The target is ribonuclease VapC from Acidobacteriota, possibly a single domain of it: MAEHAEVLVDSSVWVDYFNGEDEAVERLNFLIHGARILVCGQIRQEVLQGSRDEKAFAKVEKQMALWESIPEEPADFTEAAHLFARLRWKGMTIPPSDCLIAAVAIRKNLLLYTSDADFDEIPRLRRYKP

The starting binder is a nanobody, numbered sequentially along its chain: QVQLQESGGGLVQPGGSLRLSCAASGRTFNILSMSWFRQAPGKEREFVATAYSEGDSTFYADSVQGRFTVSRDNAKNTVYLQMNSLKPEDTAVYYCAILLRDPDGELEKYWGQGTQVTVSS

Co-folded model of the target and the binder:
Amino acid sequence: MAEHAEVLVDSSVWVDYFNGEDEAVERLNFLIHGARILVCGQIRQEVLQGSRDEKAFAKVEKQMALWESIPEEPADFTEAAHLFARLRWKGMTIPPSDCLIAAVAIRKNLLLYTSDADFDEIPRLRRYKP
Amino acid sequence: QVQLQESGGGLVQPGGSLRLSCAASGRTFNILSMSWFRQAPGKEREFVATAYSEGDSTFYADSVQGRFTVSRDNAKNTVYLQMNSLKPEDTAVYYCAILLRDPDGELEKYWGQGTQVTVSS
């Protein structure tokens, strides 16, 4: 019985994958065979904006278009703001973009696959554990 | 290239059943998964179910879990969707899609043209 998962794959993992990092390539190839892979607009932007030139941008855009997109909703921005503020009140600062990604994952009850330790501080966020 | 042909759509009463088929033909190299999506008029396309090539693993959207069954015939490169206990909210155009790896190792996705399913009294 294979474990079925809906996995929101963060930009940190995509960047490692496109750079050919062995662990990311192995793990994403495993997920392609057995899980529903998802992205959101913030993740697409973060992956694409790091491209070195127009040719690289077009190639990455084509590859990212393979995956189903979860659109951000107005409530995600409000929840992201709450996450950011609550952490800051406790003396912790994480990027606003990570709060938005987390808000989407929480709303859709998705597992977040990321190599970024900043997400460890976010309560109620479910993590994909490779 | 790859061609996808859906069939089996139609009009059915609530509580009824339909079985959709989608056959892939052409240069079908290393098919990784075969999936069903649906789109009601004026709405975004939504995921329904996937059958993966490795193992007999399958995955379903919550809205269809327990009512729909996806299966594959690997020899025919065909995916099926058995739809039971149909509801009016299942009314949509149903599309199949395949994810494959071409001989150069590049991932590619192909879509069928869709088949209409209408659930109405």
């Amino acid at each position: 019985m294979a474990e079925h998962a809906e996995v929101l794959v963060d930009s940190s993992v995509w960047v490692d994958y496109f750079n050919g990092e062995d662990e990311a390539v192995e793990r994403l190839n495993f997920l392609i065979h057995g899980a529903r892979i998802l992205v959101c607009g913030q993740i697409r932007q973060e992956v694409l904006q790091g491209s070195r030139d127009e040719k690289a941008f077009a190639k990455v855009e084509k590859q990212m278009a393979l995956w189903e997109s979860i659109p951000e909703e107005p409530a995600d921005f409000t929840e992201a703001a709450h996450l950011f503020a609550r952490l800051r009140w406790k003396g912790m600062t994480i990027p606003p973009s990570d709060c938005l990604i987390a808000a989407v994952a929480i709303r859709k009850n998705l597992l977040l696959y990321t190599s970024d330790a900043d997400f460890d501080e976010i309560p109620r966020l479910r993590r994909y554990k490779p | 290239q790859v061609q996808l042909q859906e069939s089996g759509g139609g009009l059915v009463q609530p509580g009824g059943s339909l079985r959709l088929s989608c056959a892939a033909s052409g240069r079908t190299f290393n098919i990784l998964s075969m999936s069903w999506f649906r789109q009601a008029p004026g709405k975004e396309r939504e995921f329904v179910a996937t059958a993966y090539s490795e193992g007999d693993s399958t995955f379903y959207a919550d809205s269809v879990q327990g009512r729909f069954t996806v299966s594959r015939d690997n020899a025919k490169n065909t995916v099926y969707l058995q739809m039971n206990s149909l509801k009016p909210e299942d009314t949509a155009v149903y599309y199949c899609a395949i994810l494959l790896r071409d001989p150069d190792g590049e991932l590619e996705k192909y879509w069928g043209q869709g088949t209409q399913v209408t659930v109405s009294s």

All structures and binding effects here are computed rather than measured, and may be mistaken.

The first design carries E54->Q in CDR2 and L99->N in CDR3. In the starting nanobody, E54 rests against target H33 and L99 against target W67. The design ranks far lower than the start, which remains the incumbent. The calculation cannot place it reliably on the target, so there are no new contacts to read. A polar amide is plausibly a poor substitute for leucine beside a tryptophan ring, but either mutation could be responsible.

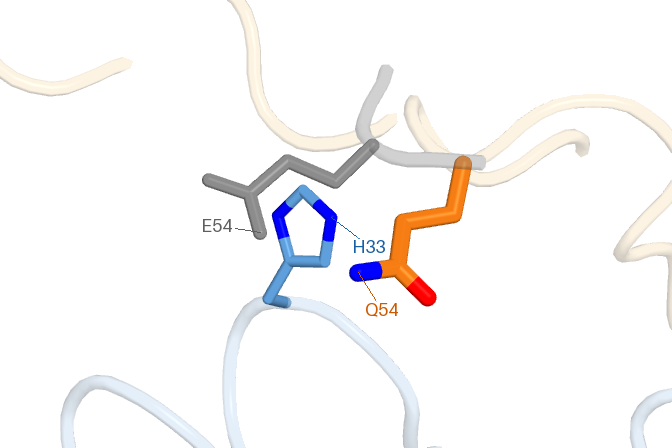
E54->Q beside target H33, with the old side chain gray, the new one orange and the target blue. Dashes in these pictures mark polar contacts in a single prediction; the text goes by what most predictions agree on, which may be fewer bonds.

The next design makes T58->N and F59->Y in CDR2, where the T58 backbone hydrogen-bonds to target H4 and F59 lies against target H4, E6 and R36. It is strongly disfavored by the calculation. Y59 keeps the ring's contacts and adds a hydrogen bond to E6, while N58 has no lasting partner. Losing the backbone bond may cost more than the new hydroxyl returns.

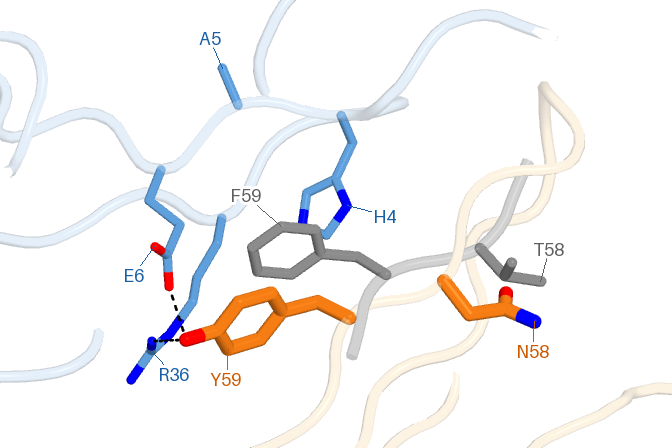
F59->Y and T58->N with target H4, A5, E6 and R36.

L32->G removes a CDR1 side chain that touches target H33, and E106->D shortens a CDR3 residue that only grazes target Q63. Together they rank far lower, and no dependable binding geometry emerges. Glycine offers no side chain to H33 and may also loosen the loop, although its effect cannot be separated from that of D106.

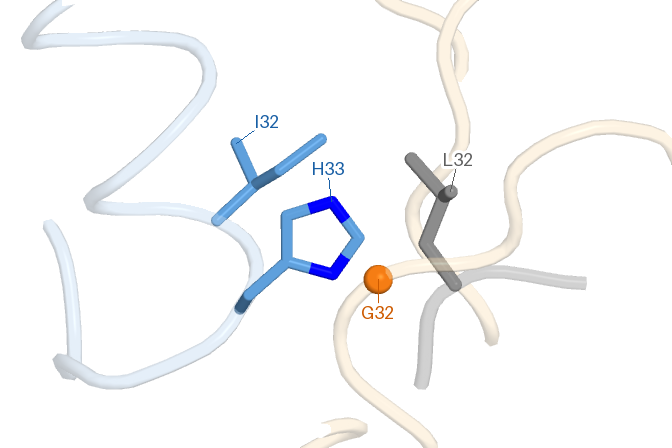
L32->G with target I32 and H33.

Another design changes the same H33-facing leucine by L32->A, along with F29->L at a CDR1 position with no persistent target contact. This one ranks lower. A32 touches target I32 and H33, binder S53 and the E54 backbone gain hydrogen bonds to H33, and binder L107 reaches target I32. These added contacts do not explain the decline, which might reflect lost bulk at either mutated position.

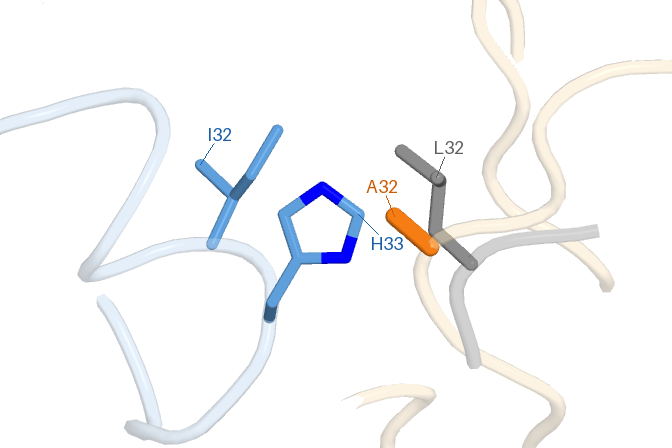
L32->A with target I32 and H33.

In CDR2, S57->Y enlarges a residue that skims target H4 and H33, while T58->S trims the one whose backbone bonds to H4. The calculation strongly disfavors the pair. Y57 settles against H4, but S58 loses its bond and binder F59 also parts from H4. The new ring may compete with its neighbors for that histidine.

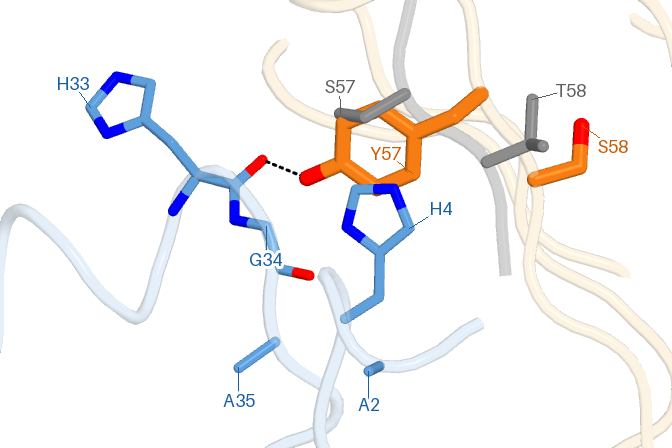
S57->Y and T58->S with target A2, H4, H33, G34 and A35.

Two isoleucines enter with F59->I and L107->I. Beforehand, F59 meets target H4, E6 and R36, and L107 in CDR3 meets the helical target residue L66 and the adjoining W67. The design ranks higher and becomes the incumbent, carrying both mutations forward. I59 keeps H4 and R36 and exchanges E6 for target A35, while I107 has the same partners as the leucine. A compact aliphatic group may fit better beside A35, though the gain could come from either site.

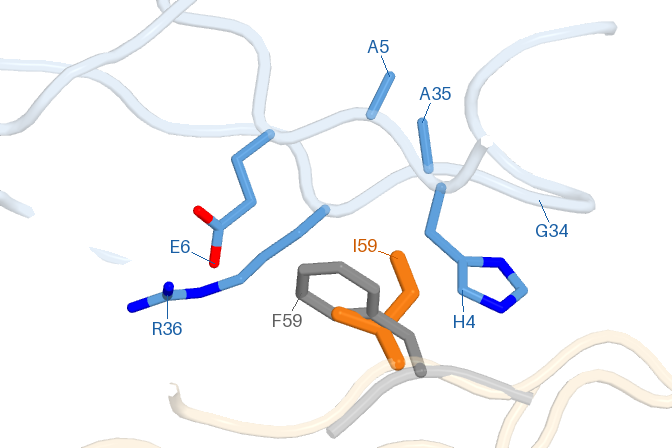
F59->I with target H4, A5, E6, G34, A35 and R36.

On this background, S57->R replaces a serine at the fringe of target H4 and G34, and I59->F restores the ring where isoleucine contacts target H4, A35 and R36. The result ranks far below the incumbent. R57 leans on G34, and F59 touches target H4, A5 and A35 but no longer R36. That loss may matter, as may the added positive charge in the vicinity of a target arginine.

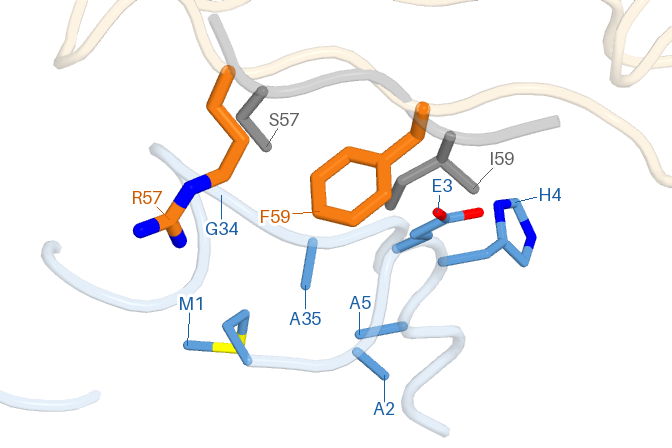
I59->F and S57->R with target M1 through A5, G34 and A35.

Y52->I comes paired with T58->S. Y52 in CDR2 lies along target H33, G34 and A35 and hydrogen-bonds to the backbone of A35 and R36; T58 bonds through its own backbone to target H4. This design is heavily disfavored. S58 retains its bond this time, but I52 loses H33 and both backbone partners' hydrogen bonds. Binder I59 gains target E6, while binder K109 stops resting against target L66. A likely cause is that isoleucine has neither the reach nor the hydroxyl of tyrosine.

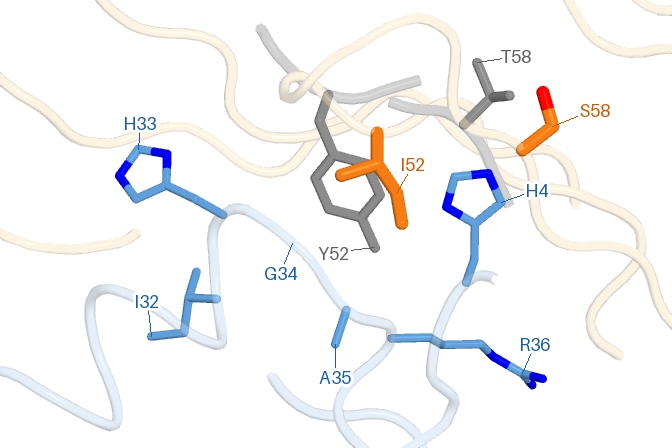
Y52->I and T58->S with target H4 and I32 through R36.

The following design combines Y52->S, at the tyrosine spanning target H33 to R36, with K109->V, at a CDR3 lysine that touches target L66 and bonds to its backbone. It ranks far lower, and its position on the target is left uncertain. Serine is probably too short to stand in for tyrosine, and a valine side chain cannot donate a hydrogen bond, so two anchors may disappear at once.

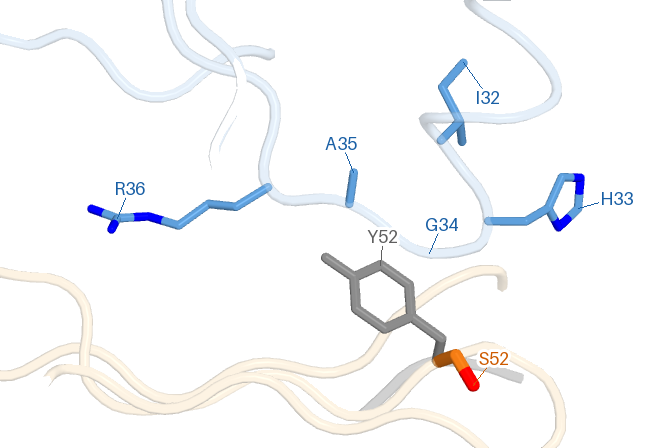
Y52->S, superimposed on the incumbent's pose, with target I32 through R36.

Y52->N and R101->Q put amides in place of that same tyrosine and of a CDR3 arginine that hydrogen-bonds to target N29. The calculation ranks them far lower. N52 only brushes target H33 and G34, and Q101 scarcely reaches N29. Binder E54 leaves H33, although binder I59 picks up target E6. Both amides can form hydrogen bonds, but they appear too short to make the original ones.

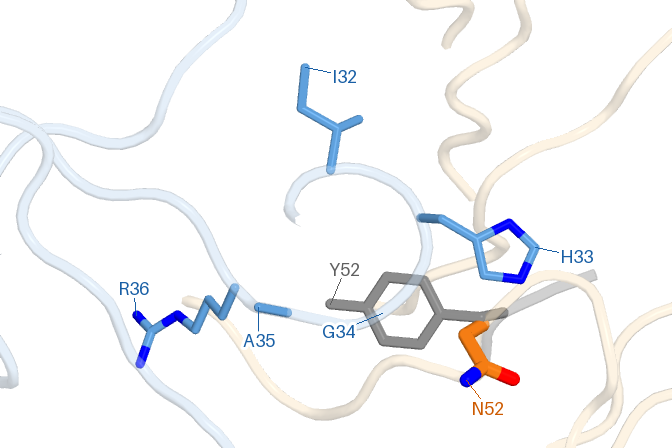
Y52->N with target I32 through R36.

With Y52->R, a long, charged side chain replaces the ring lying along target H33 to A35, while E108->A removes a CDR3 carboxylate in marginal contact with target L66. The combination is strongly disfavored and yields no trustworthy model of the complex. Length alone seems insufficient at position 52: arginine is flexible and would bring a like charge near target R36. A contribution from A108 remains possible.

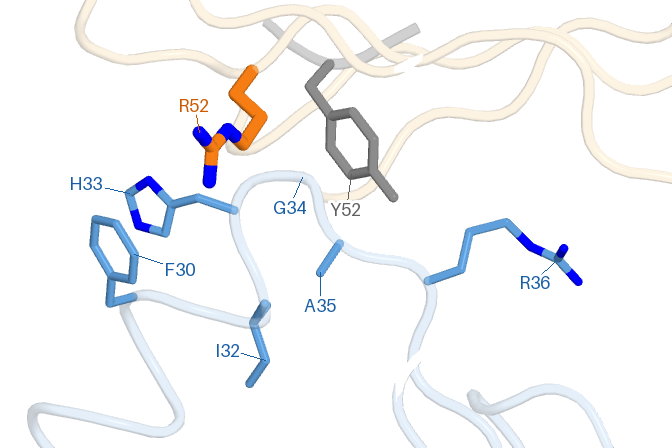
Y52->R with target F30 and I32 through R36.

Next come L32->I and I107->Y. In the incumbent, binder L32 touches target I32, and binder I107 touches target L66 and W67. The calculation favors this design, and it becomes the incumbent with both mutations retained. Binder I32 now meets target H33. Y107 gives up L66, lies against target N29, I32, H33 and W67, and hydrogen-bonds to N29 and H33. Meanwhile binder R101 loses its bond to N29, and binder I59 shifts from target H4 to A5. Tyrosine plausibly suits this mixed surface, offering a ring to the nonpolar groups and a hydroxyl to the helix's polar side chains, but its share of the gain is not isolated.

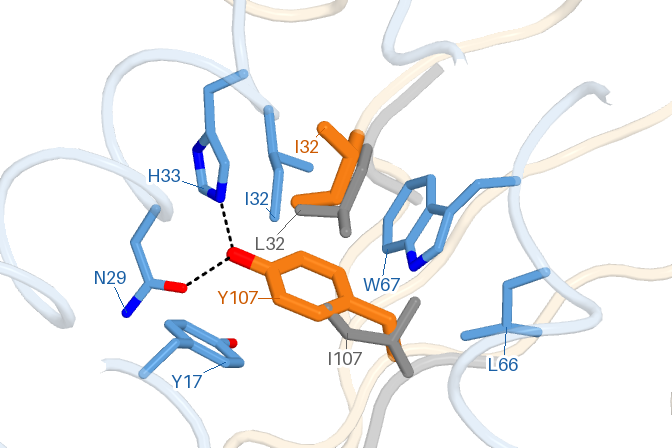
I107->Y and L32->I with target Y17, N29, I32, H33, L66 and W67.

I59->F and Y107->L return two positions to their starting residues. I59 has been touching target A5, A35 and R36, and Y107 bridging the N29 to H33 stretch of the target and W67. This design ranks far lower. F59 goes back to target H4, E6 and R36, and L107 to target L66 and W67. Binder I32 gains target I32, and binder R101 recovers its bond to N29. These contacts apparently cannot make up for the tyrosine's hold on the helix, the isoleucine's fit near A35, or both.

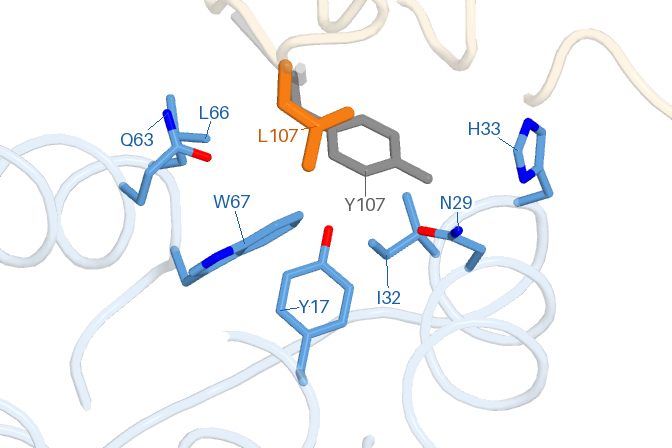
Y107->L with target Y17, N29, I32, H33, Q63, L66 and W67.

I32->P alters the binder's CDR1 contact with target H33, and Y52->F takes the hydroxyl from the tyrosine bonded to the backbone of target A35 and R36. The pair is disfavored. P32 still touches H33, and F52 still covers H33, G34 and A35, but the backbone bonds vanish and binder Y107 no longer rests against H33. The decline is milder than in the other designs that replace Y52, suggesting that ring and hydroxyl both contribute, though the accompanying mutations differ.

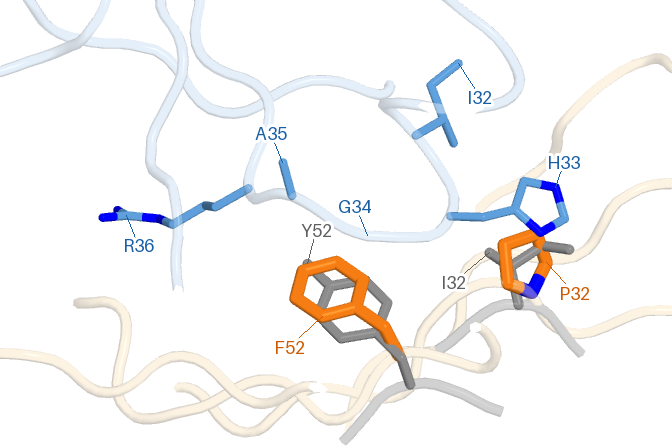
Y52->F and I32->P with target I32 through R36.

I59->Q makes the contact with target A5, A35 and R36 polar, and Y107->R puts a charge where the ring meets target N29, I32, H33 and W67. Against the incumbent, the design ranks far lower. No reliable arrangement of the two proteins is found, so contacts cannot settle the cause. Both sites may prefer a more rigid, less polar side chain.

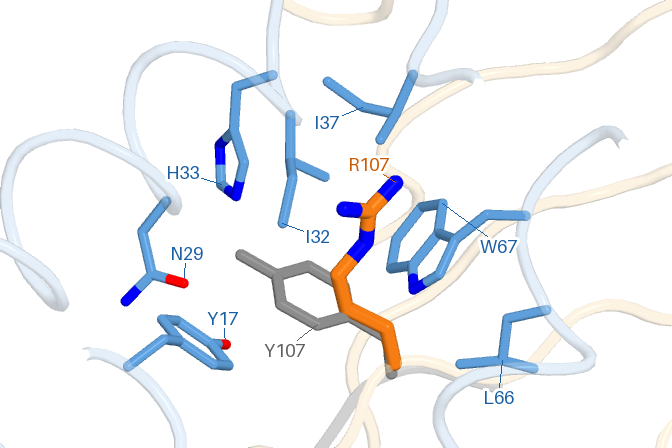
Y107->R, superimposed on the incumbent's pose, with target Y17, N29, I32, H33, I37, L66 and W67.

The best design overall carries L32->I, F59->I and L107->Y, and ranks far higher than the start, with a confidently predicted interface: QVQLQESGGGLVQPGGSLRLSCAASGRTFNIISMSWFRQAPGKEREFVATAYSEGDSTIYADSVQGRFTVSRDNAKNTVYLQMNSLKPEDTAVYYCAILLRDPDGEYEKYWGQGTQVTVSS

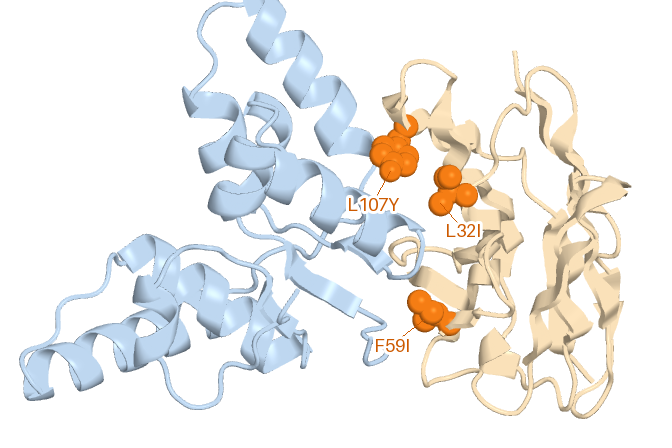
The final complex, with the target pale blue, the binder pale orange and the side chains that differ from the start as orange spheres.

The predictions favor a binder that holds the target's N29 to R36 segment with two tyrosines. Y52 lays its ring along H33, G34 and A35 and bonds to the backbone of A35 and R36; every design replacing it ranks lower. Y107 bonds to target N29 and H33 while covering target I32 and W67. Beside them, the favored side chains are branched and aliphatic: isoleucine at binder position 59 against target A5, A35 and R36, and at binder position 32 against target H33. Binder L99 supplies a nonpolar partner for target W67, and K109 a long hydrogen-bond donor for the backbone of target L66. The framework rings F37 and F47 meet target E68 and R36, respectively, but are untested.

The calculation disfavors designs with glycine, alanine or proline at binder position 32, bulky residues at 57, replacements for T58, aromatic or amide side chains at 59, or arginine in place of either tyrosine. Because every design changes two residues at once, these preferences are inferences from pairs. Added contacts alone do not ensure a higher rank, and predicted binding is generally best served by keeping the hydrogen bonds to the target's backbone while improving the fit around them.